# An antibody Fv against the ester cyclase of Dehalobacterium formicoaceticum

Target ester cyclase: MTIEQNKGVIRDLIEENSVDGIDELCALNFVGHLPYFPVPVGKAEFLEFAKMLFTAFPDLNHDIEFQVAENDIVTSCINVSGTHLGEFKVGENEGIPATGNKVEFYDLLIARMENGKAVEIWAQLDALGLLRQLGAPFLK

Starting antibody Fv: VH: EVQLQQSGPDLVKPGASVKISCKTSGYTITDYSMHWVKQSHGKSLEWIGGIGKGGRRTSYNQKFKDKATMTVDKSSSTGYMELRSLTSEDSAVYYCTRDGEDKGMKNIFAYWGQGTLVTVSS VL: DIQMTQTTSSLSASLGDRVTITCSASQGNINQLNWYQQKPDGTVKLLIYYVSKLYSGVPSRFSGSGSGTDYSLTISNLEPEDIATYYCQQTFSLPMTFGGGTKLEIK

This is the structural model for those sequences.
């Protein structure tokens, strides 16, 4: 796969922003380094995290500001926006009920590609900033 | 001005195929998702499927996965939906649609074609 | 699949009336719910998205509300051009599904 083909796959993954897209564009042996998870997770956990985000932010929108790529790595800078209209809950933590607050933040997503699929990703965002925008009662 | 102009009505025989066109203007066809919707006479609207932004990926309602094939031709600014192995149950008006332009309007059909009547008769 | 039910298939009202059209979902907390207007000539327009957001160019007499499984579209002051069939749609889960429609007629 060319660098441009790999960038296209990751652009589709980000912009489609769907369970079907994750299921088809991520490899079976996928490893994810995701926000709010202290250890790497597999594809099933990534799918559940995505479902939680769609519930919490039904209007979730990803604007790719730019992509850079080298060899089998694609990096995307993403402006993420949405409205908190459903429960935001990660794992066994207490959920944050819908607040109606608008959120906006950047996400840096680095993907390792193999045979046209993402085999490993690192997603880095301002996790505390997002929780503050949601009015988390435990955070100041 | 965004416009979706569909091909005219078709009268077709059972077992045949039909290909409906949706010519777009006022935007670049691959900058937004395009969807297709079926409306049988006296019945509700059914989502058939969509082609995502970029024109690379398709998503189909399972009900239509073996019935419909959607494509986009960027050079002619035209989307297509082919219906195969037609039966009387396929007689309907078919619409192409486009997502809205604002952030977060994915799968929110802000623009609709005028509809294409397909009639399947023996 | 999520089923969307509009129990009222036809509704008659007088000009100037407040009209409410309802839509029920087979599962709760659908926050990606849209409303469309289909005129008698087949023209379809988006009115409301995400339950209550008014689409650009839609008259302010239209409003949407709801939560859980129950959603509604309200027309605060019925006008002649509002003769149409109204459909709800959920986009929360694939396949996207529409309600059966409510045909609005003016007496």
């Amino acid at each position: 796969m060319t660098i441009e083909q790999n960038k296209g796959v990751i652009r589709d993954l980000i912009e489609e922003n769907s369970v079907d897209g994750i299921d088809e564009l991520c490899a079976l042996n996928f490893v994810g380094h995701l926000p709010y998870f202290p250890v790497p997770v597999g594809k099933a956990e990534f799918l559940e995290f995505a479902k939680m985000l769609f519930t919490a932010f039904p209007d979730l929108n990803h604007d790719i500001e730019f992509q850079v790529a080298e060899n089998d790595i694609v990096t995307s800078c993403i402006n993420v926006s949405g409205t908190h209209l459903g429960e935001f809950k990660v794992g066994e933590n207490e959920g944050i009920p819908a607040t109606g607050n608008k959120v906006e933040f950047y996400d840096l997503l680095i993907a390792r590609m193999e045979n046209g699929k993402a085999v490993e990703i690192w997603a880095q965002l301002d996790a505390l900033g997002l929780l503050r925008q949601l009015g988390a009662p435990f955070l100041k | 001005e965004v416009q979706l102009q569909q091909s005219g009505p078709d009268l077709v025989k059972p077992g045949a195929s039909v290909k409906i066109s949706c010519k777009t203007s006022g935007y670049t066809i691959t900058d937004y998702s395009m969807h297709w919707v079926k409306q049988s006479h006296g019945k509700s609207l059914e989502w058939i499927g969509g082609i995502g932004k970029g024109g690379r990926r398709t998503s189909y309602n399972q009900k239509f996965k073996d019935k419909a094939t959607m494509t986009v031709d960027k050079s002619s600014s035209t989307g297509y939906m082919e219906l195969r192995s037609l039966t009387s149950e396929d007689s309907a008006v078919y619409y192409c649609t486009r997502d809205g332009e604002d952030k977060g309007m994915k799968n929110i059909f802000a623009y609709w074609g005028q509809g294409t009547l397909v009639t399947v008769s023996s | 699949d999520i089923q969307m039910t509009q129990t009222t298939s036809s509704l008659s009202a007088s000009l100037g009336d407040r009209v409410t059209i309802t839509c029920s979902a087979s599962q709760g907390n659908i926050n990606q719910l849209n409303w469309y207007q289909q005129k008698p000539d087949g023209t379809v327009k988006l009115l409301i998205y995400y339950v209550s957001k008014l689409y650009s160019g839609v008259p302010s007499r239209f409003s949407g509300s709801g939560s859980g499984t129950d959603y509604s579209l309200t027309i605060s002051n019925l006008e002649p051009e509002d003769i149409a069939t109204y459909y709800c749609q959920q986009t929360f889960s694939l396949p996207m599904t529409f309600g059966g429609g409510t045909k609005l007629e003016i007496k």

The site combined an acidic, largely helical stretch of the target, including D12, E16 and E24, with a region running from T55 through the loop at P58 and D59 to a strand bearing N61 and D63. In the starting model, heavy-chain R56 formed a salt bridge with target D12, heavy-chain R57 with target E16 and E24, and heavy-chain K103 with target D63. Light-chain N31, Q32 and Y50 gathered around target P58, while light-chain K53 paired with target D59. Numbering is sequential along each chain and follows no antibody scheme.

All structures and outcomes here came from computed predictions, with no affinity measured. Each variant was made from the best design so far, called the working design, and compared with it.

## CDR-L1 and its neighbours around target F54 to D59

The first variant combined heavy-chain R56N with light-chain N31I and was predicted to bind far more weakly than the starting design. Asparagine could not supply the charge that heavy-chain R56 had offered target D12. Isoleucine lacked the amide of light-chain N31, a residue that had hydrogen-bonded to the backbone of target T55 and L85. The variant had no reliable pose, so neither loss could be singled out, and the starting design was retained.

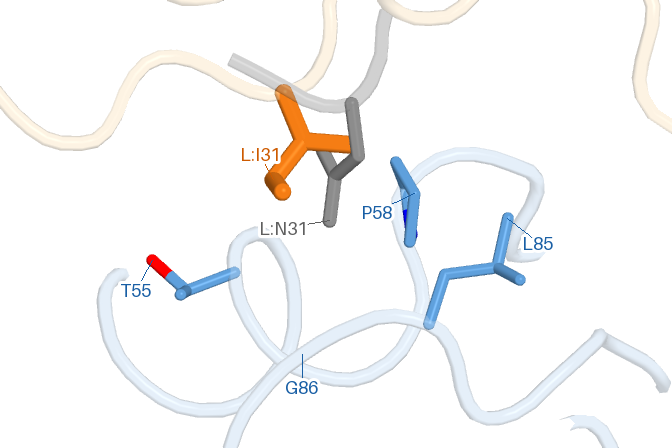
Light-chain N31I is shown near target T55, P58 and L85, with the old side chain in gray, the new one in orange and target residues in blue. Dashes in these pictures mark polar contacts in a single prediction; the text goes by what most predictions agree on, which may be fewer bonds.

Light-chain N31G, made alone, was predicted to bind better. Glycine gave up the hydrogen bonds to target T55 and L85 and only grazed target P58. Elsewhere, heavy-chain K106 lost its hydrogen bond to the backbone of target N17, but light-chain F92 came to rest on target F54, light-chain L94 on target D20, and heavy-chain R56 on target G8. Removing the side chain may have let the whole Fv settle more favorably. This variant became the working design.

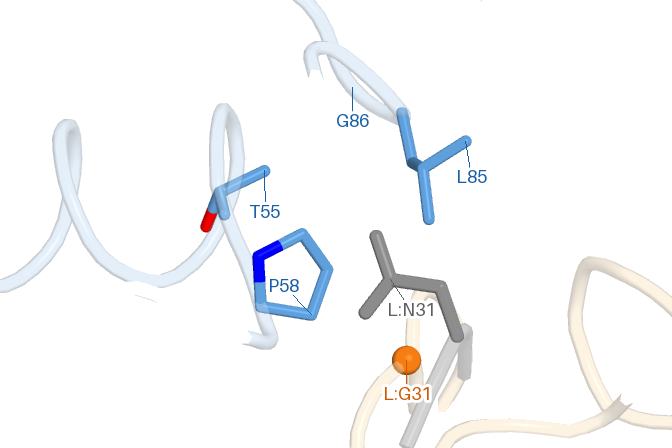
Light-chain N31G is shown beside target T55, P58, L85 and G86.

With light-chain F92H, in CDR-L3, predicted binding was far worse. The phenylalanine had lain against target F54, and the histidine variant could not be placed with confidence. Histidine is also aromatic but is smaller and more polar, which suggested that this patch needed a hydrophobic ring. Phenylalanine stayed.

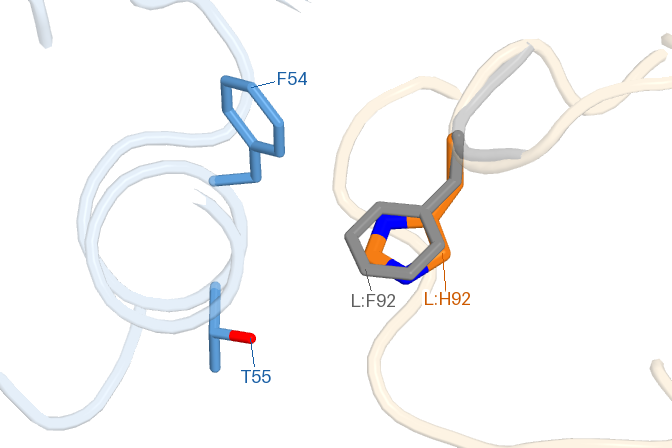
Light-chain F92H is laid onto the earlier design's pose, next to target F54 and T55.

Heavy-chain K53E together with light-chain Y50W was predicted to bind much more weakly. Heavy-chain K53 had formed a salt bridge with target E15, so reversing its charge probably introduced repulsion. Light-chain Y50 had covered target P58 and D59, where tryptophan may have been too bulky. No dependable model distinguished these explanations, and both substitutions were dropped.

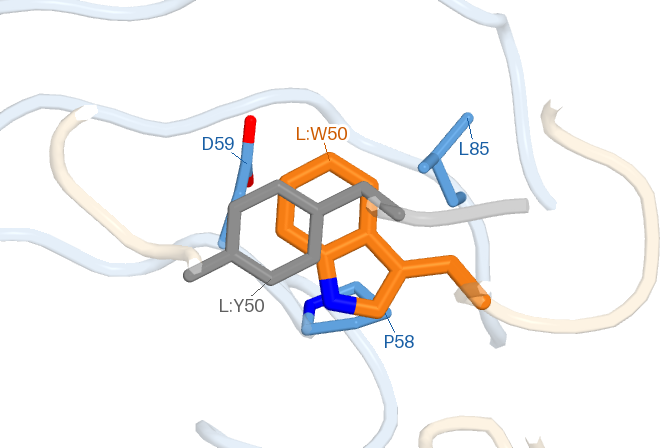
Light-chain Y50W is shown with target P58, D59 and L85.

Light-chain G31R was predicted to bind far worse. Where glycine had just brushed target P58, arginine introduced a long, charged side chain, and no convincing complex emerged. Limited room beside the target's loops would fit everything tried at this position: asparagine was accommodated, glycine was preferred, and the variants carrying isoleucine or arginine fared badly. Glycine was kept.

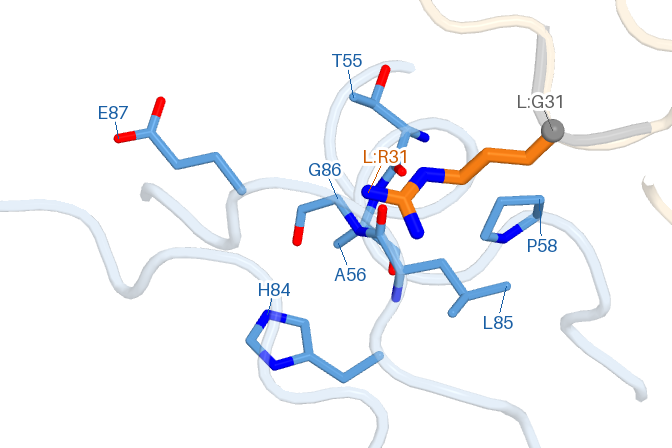
Light-chain G31R is overlaid on the earlier design's pose, among target T55, P58 and H84 to E87.

The variant carrying light-chain Q32R and Y50A was predicted to bind more tightly. Like the glutamine before it, light-chain R32 lay against target P58 and hydrogen-bonded to its backbone, but it also reached target F54 and the backbone of target N17. Arginine suits such a span, with a long stem for packing and a tip that donates hydrogen bonds to carbonyl groups.

Light-chain A50 surrendered the tyrosine's packing and made only glancing contact with target P58 and L85. Farther away, light-chain F92 gained contact with target K51 and the backbone of light-chain L94 hydrogen-bonded to target D20, while heavy-chain K106 let go of target E16. The alanine may have made room for the arginine, although neither was tested alone. Both entered the working design.

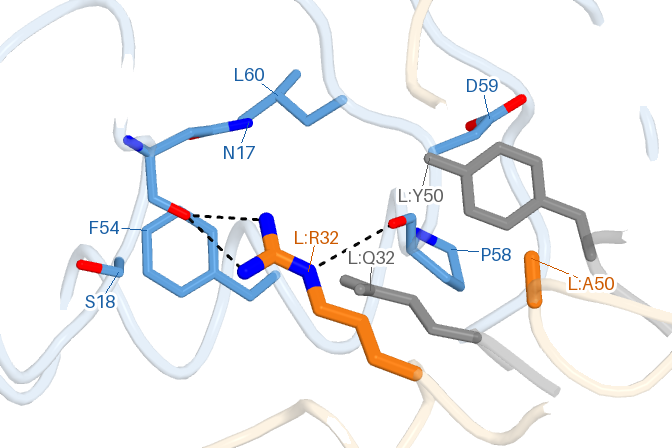
Light-chain Q32R and Y50A are shown with target N17, F54, P58 and D59.

Pairing light-chain N29L with light-chain K53N gave much weaker predicted binding. Light-chain K53 had lain against target D59 and L85 and formed a salt bridge with the aspartate, which a short, neutral asparagine could not reproduce. Light-chain N29 had hydrogen-bonded to target T55 through its own backbone, making the effect of leucine harder to anticipate. Without a trustworthy pose the cause remained open, and the pair was set aside.

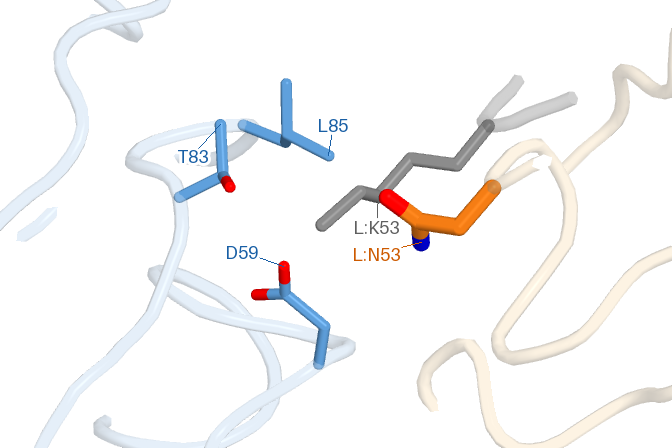
Light-chain K53N is shown near target D59, T83 and L85.

## CDR-L3 between target D20 and K51

Light-chain S93D and L94F, introduced together, were predicted to bind far better. Light-chain S93 had scarcely reached target D20, whereas the aspartate formed a salt bridge with target K51, a basic residue in a mostly acidic site. At light-chain position 94, phenylalanine lost the backbone hydrogen bond to target D20 but kept the packing there and extended it to target S18.

The heavy chain shifted too. Heavy-chain R57 added a salt bridge to target D20 and traded packing on target D12 for packing on E24, and heavy-chain S59 hydrogen-bonded to target D20. Light-chain R32 lost its hydrogen bond to target P58. The gain plausibly reflected better charge pairing across both chains, though it could not be assigned to either substitution. Both were carried forward.

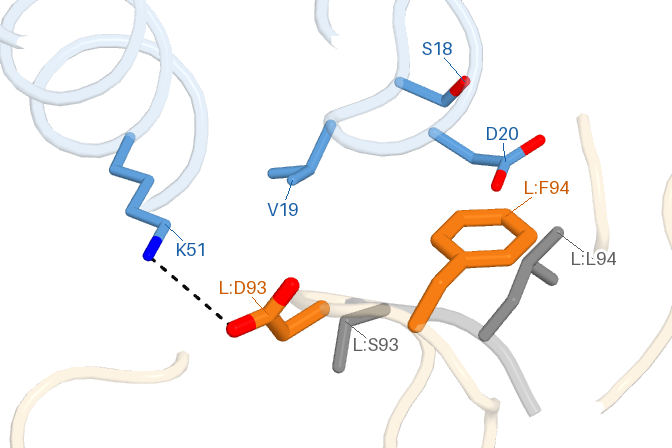
Light-chain S93D and L94F are shown with target S18, V19, D20 and K51.

A variant with heavy-chain T58S and light-chain D93G was predicted to bind far more weakly. Heavy-chain T58 had only skimmed target E24, and serine was a conservative replacement. Glycine removed the carboxylate that paired with target K51 and may also have loosened CDR-L3. That made it the likelier cause, but the substitutions were not separated and the pose was uncertain. Neither was adopted.

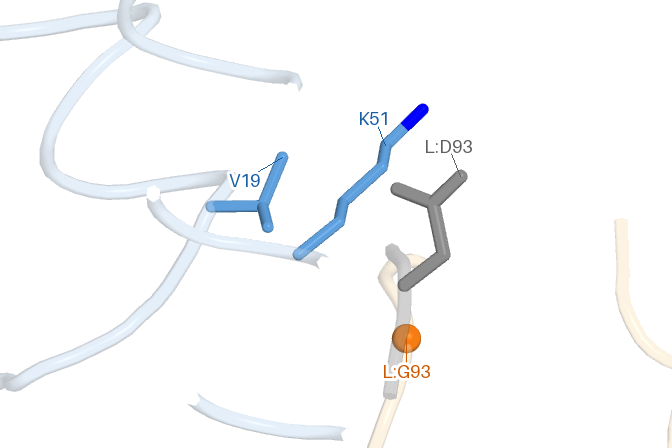
Light-chain D93G is shown beside target V19 and K51.

For light-chain R32Q with F94Y, the prediction was much worse binding. The arginine had linked target N17 with F54 and P58, and the phenylalanine had rested on target S18 and D20. No reliable placement was found for the variant. Glutamine had served earlier alongside light-chain Y50, but with alanine there it may have left the target loop poorly covered. The new tyrosine hydroxyl could also have contributed. The working design was unchanged.

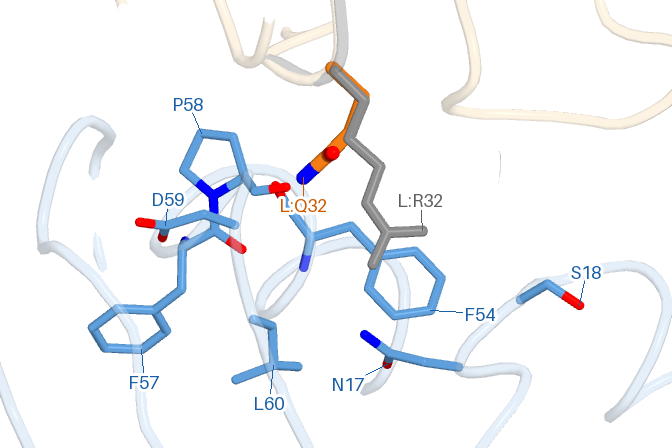
Light-chain R32Q is laid onto the earlier design's pose, near target N17, F54 and P58.

Light-chain F92V combined with F94W was predicted to bind far worse. Valine probably lacked the reach of light-chain F92 across target K51 and F54, while tryptophan may have crowded target S18 and D20. The complex was too uncertain to check either idea, and both phenylalanines remained.

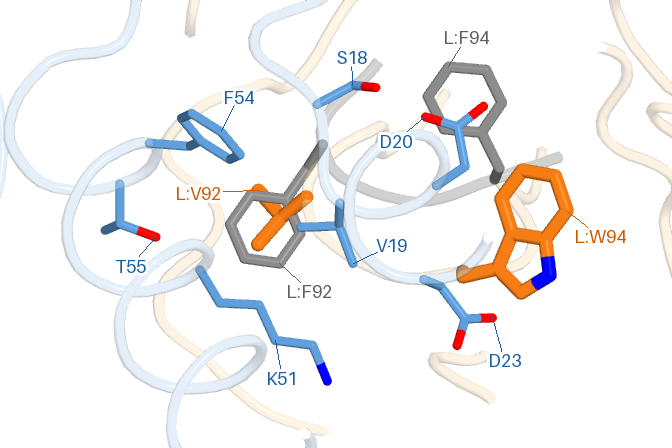
Light-chain F92V and F94W are shown with target S18, D20, K51 and F54.

## Polar contacts from target T55 to D63

Light-chain K53R with F94Y was predicted to bind more weakly. Arginine preserved the salt bridge to target D59 but lost the lysine's packing on that residue and its hydrogen bond to target T83. Tyrosine contacted target S18 and D20 as phenylalanine had. The contacts thus pointed toward the arginine, whose matching charge came with a different shape, although a cost from the hydroxyl could not be excluded. Because tyrosine was accommodated here, light-chain R32Q also looked the likelier source of the earlier, larger loss. Neither substitution was kept.

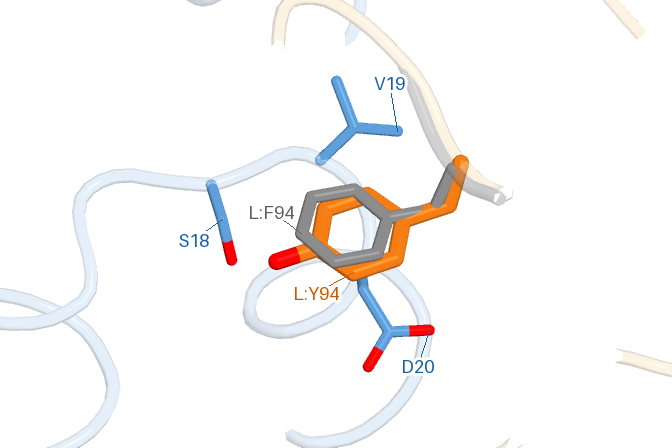
Light-chain F94Y is shown against target S18, V19 and D20.

On its own, light-chain N29Y made predicted binding worse. The tyrosine leaned on target T55, but the hydrogen bond from the light-chain backbone to that threonine disappeared. A side chain can influence how its own backbone lies, and asparagine may have supported a loop shape that tyrosine did not. Asparagine was retained.

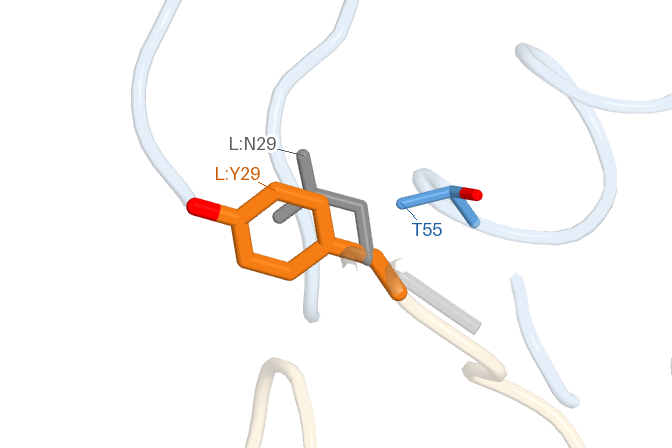
Light-chain N29Y is shown next to target T55.

Heavy-chain K103N and light-chain R32F together were predicted to bind much more weakly. The lysine had lain along target N61 and paired with target D63, and asparagine removed its charge. Phenylalanine might still have touched target F54 and P58, but its ring could not donate a hydrogen bond to the backbone of target N17. Either loss could have mattered, and no credible pose was obtained. The variant was discarded.

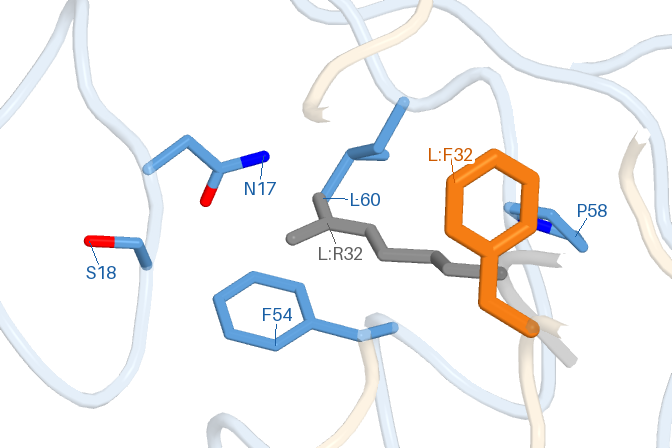
Light-chain R32F is shown among target N17, S18, F54, P58 and L60.

## The interface as a whole

The best design overall carried light-chain N31G, Q32R, Y50A, S93D and L94F with an unchanged heavy chain. It had a confidently modelled interface and was predicted to bind far more tightly than the starting Fv.

Final sequence: VH: EVQLQQSGPDLVKPGASVKISCKTSGYTITDYSMHWVKQSHGKSLEWIGGIGKGGRRTSYNQKFKDKATMTVDKSSSTGYMELRSLTSEDSAVYYCTRDGEDKGMKNIFAYWGQGTLVTVSS VL: DIQMTQTTSSLSASLGDRVTITCSASQGNIGRLNWYQQKPDGTVKLLIYAVSKLYSGVPSRFSGSGSGTDYSLTISNLEPEDIATYYCQQTFDFPMTFGGGTKLEIK

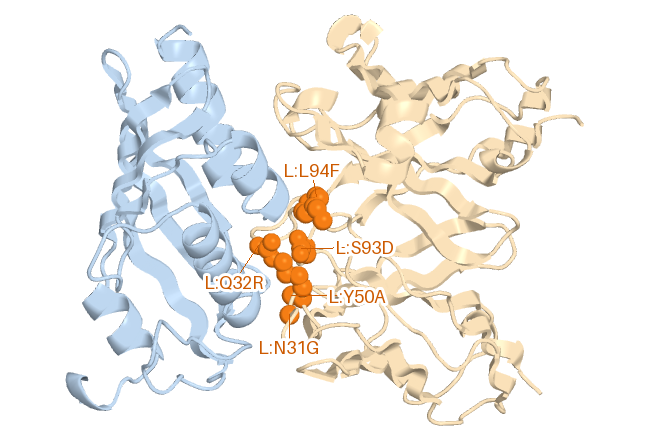
The final complex is shown with the target in pale blue, the Fv in pale orange and the side chains that differ from the start as orange spheres.

The predictions favored basic side chains opposite the target's acids: heavy-chain R56 at target D12, heavy-chain R57 at target E16, D20 and E24, heavy-chain K103 at target D63, and light-chain K53 at target D59 and nearby T83. Target K51 was best met by an acid, light-chain D93, flanked by phenylalanines at light-chain positions 92 and 94 that covered target F54 and S18 respectively. Around target P58, the preferred light-chain arrangement was a long hydrogen-bond donor at position 32, small residues at 31 and 50, and asparagine at 29.

Single substitutions argued against a long, charged residue at light-chain position 31, a polar ring at 92 and a bulky ring at 29. Paired substitutions argued, less decisively, against removing or reversing the charges in salt bridges, replacing light-chain R32, exchanging light-chain K53 for arginine, or resizing the CDR-L3 phenylalanines.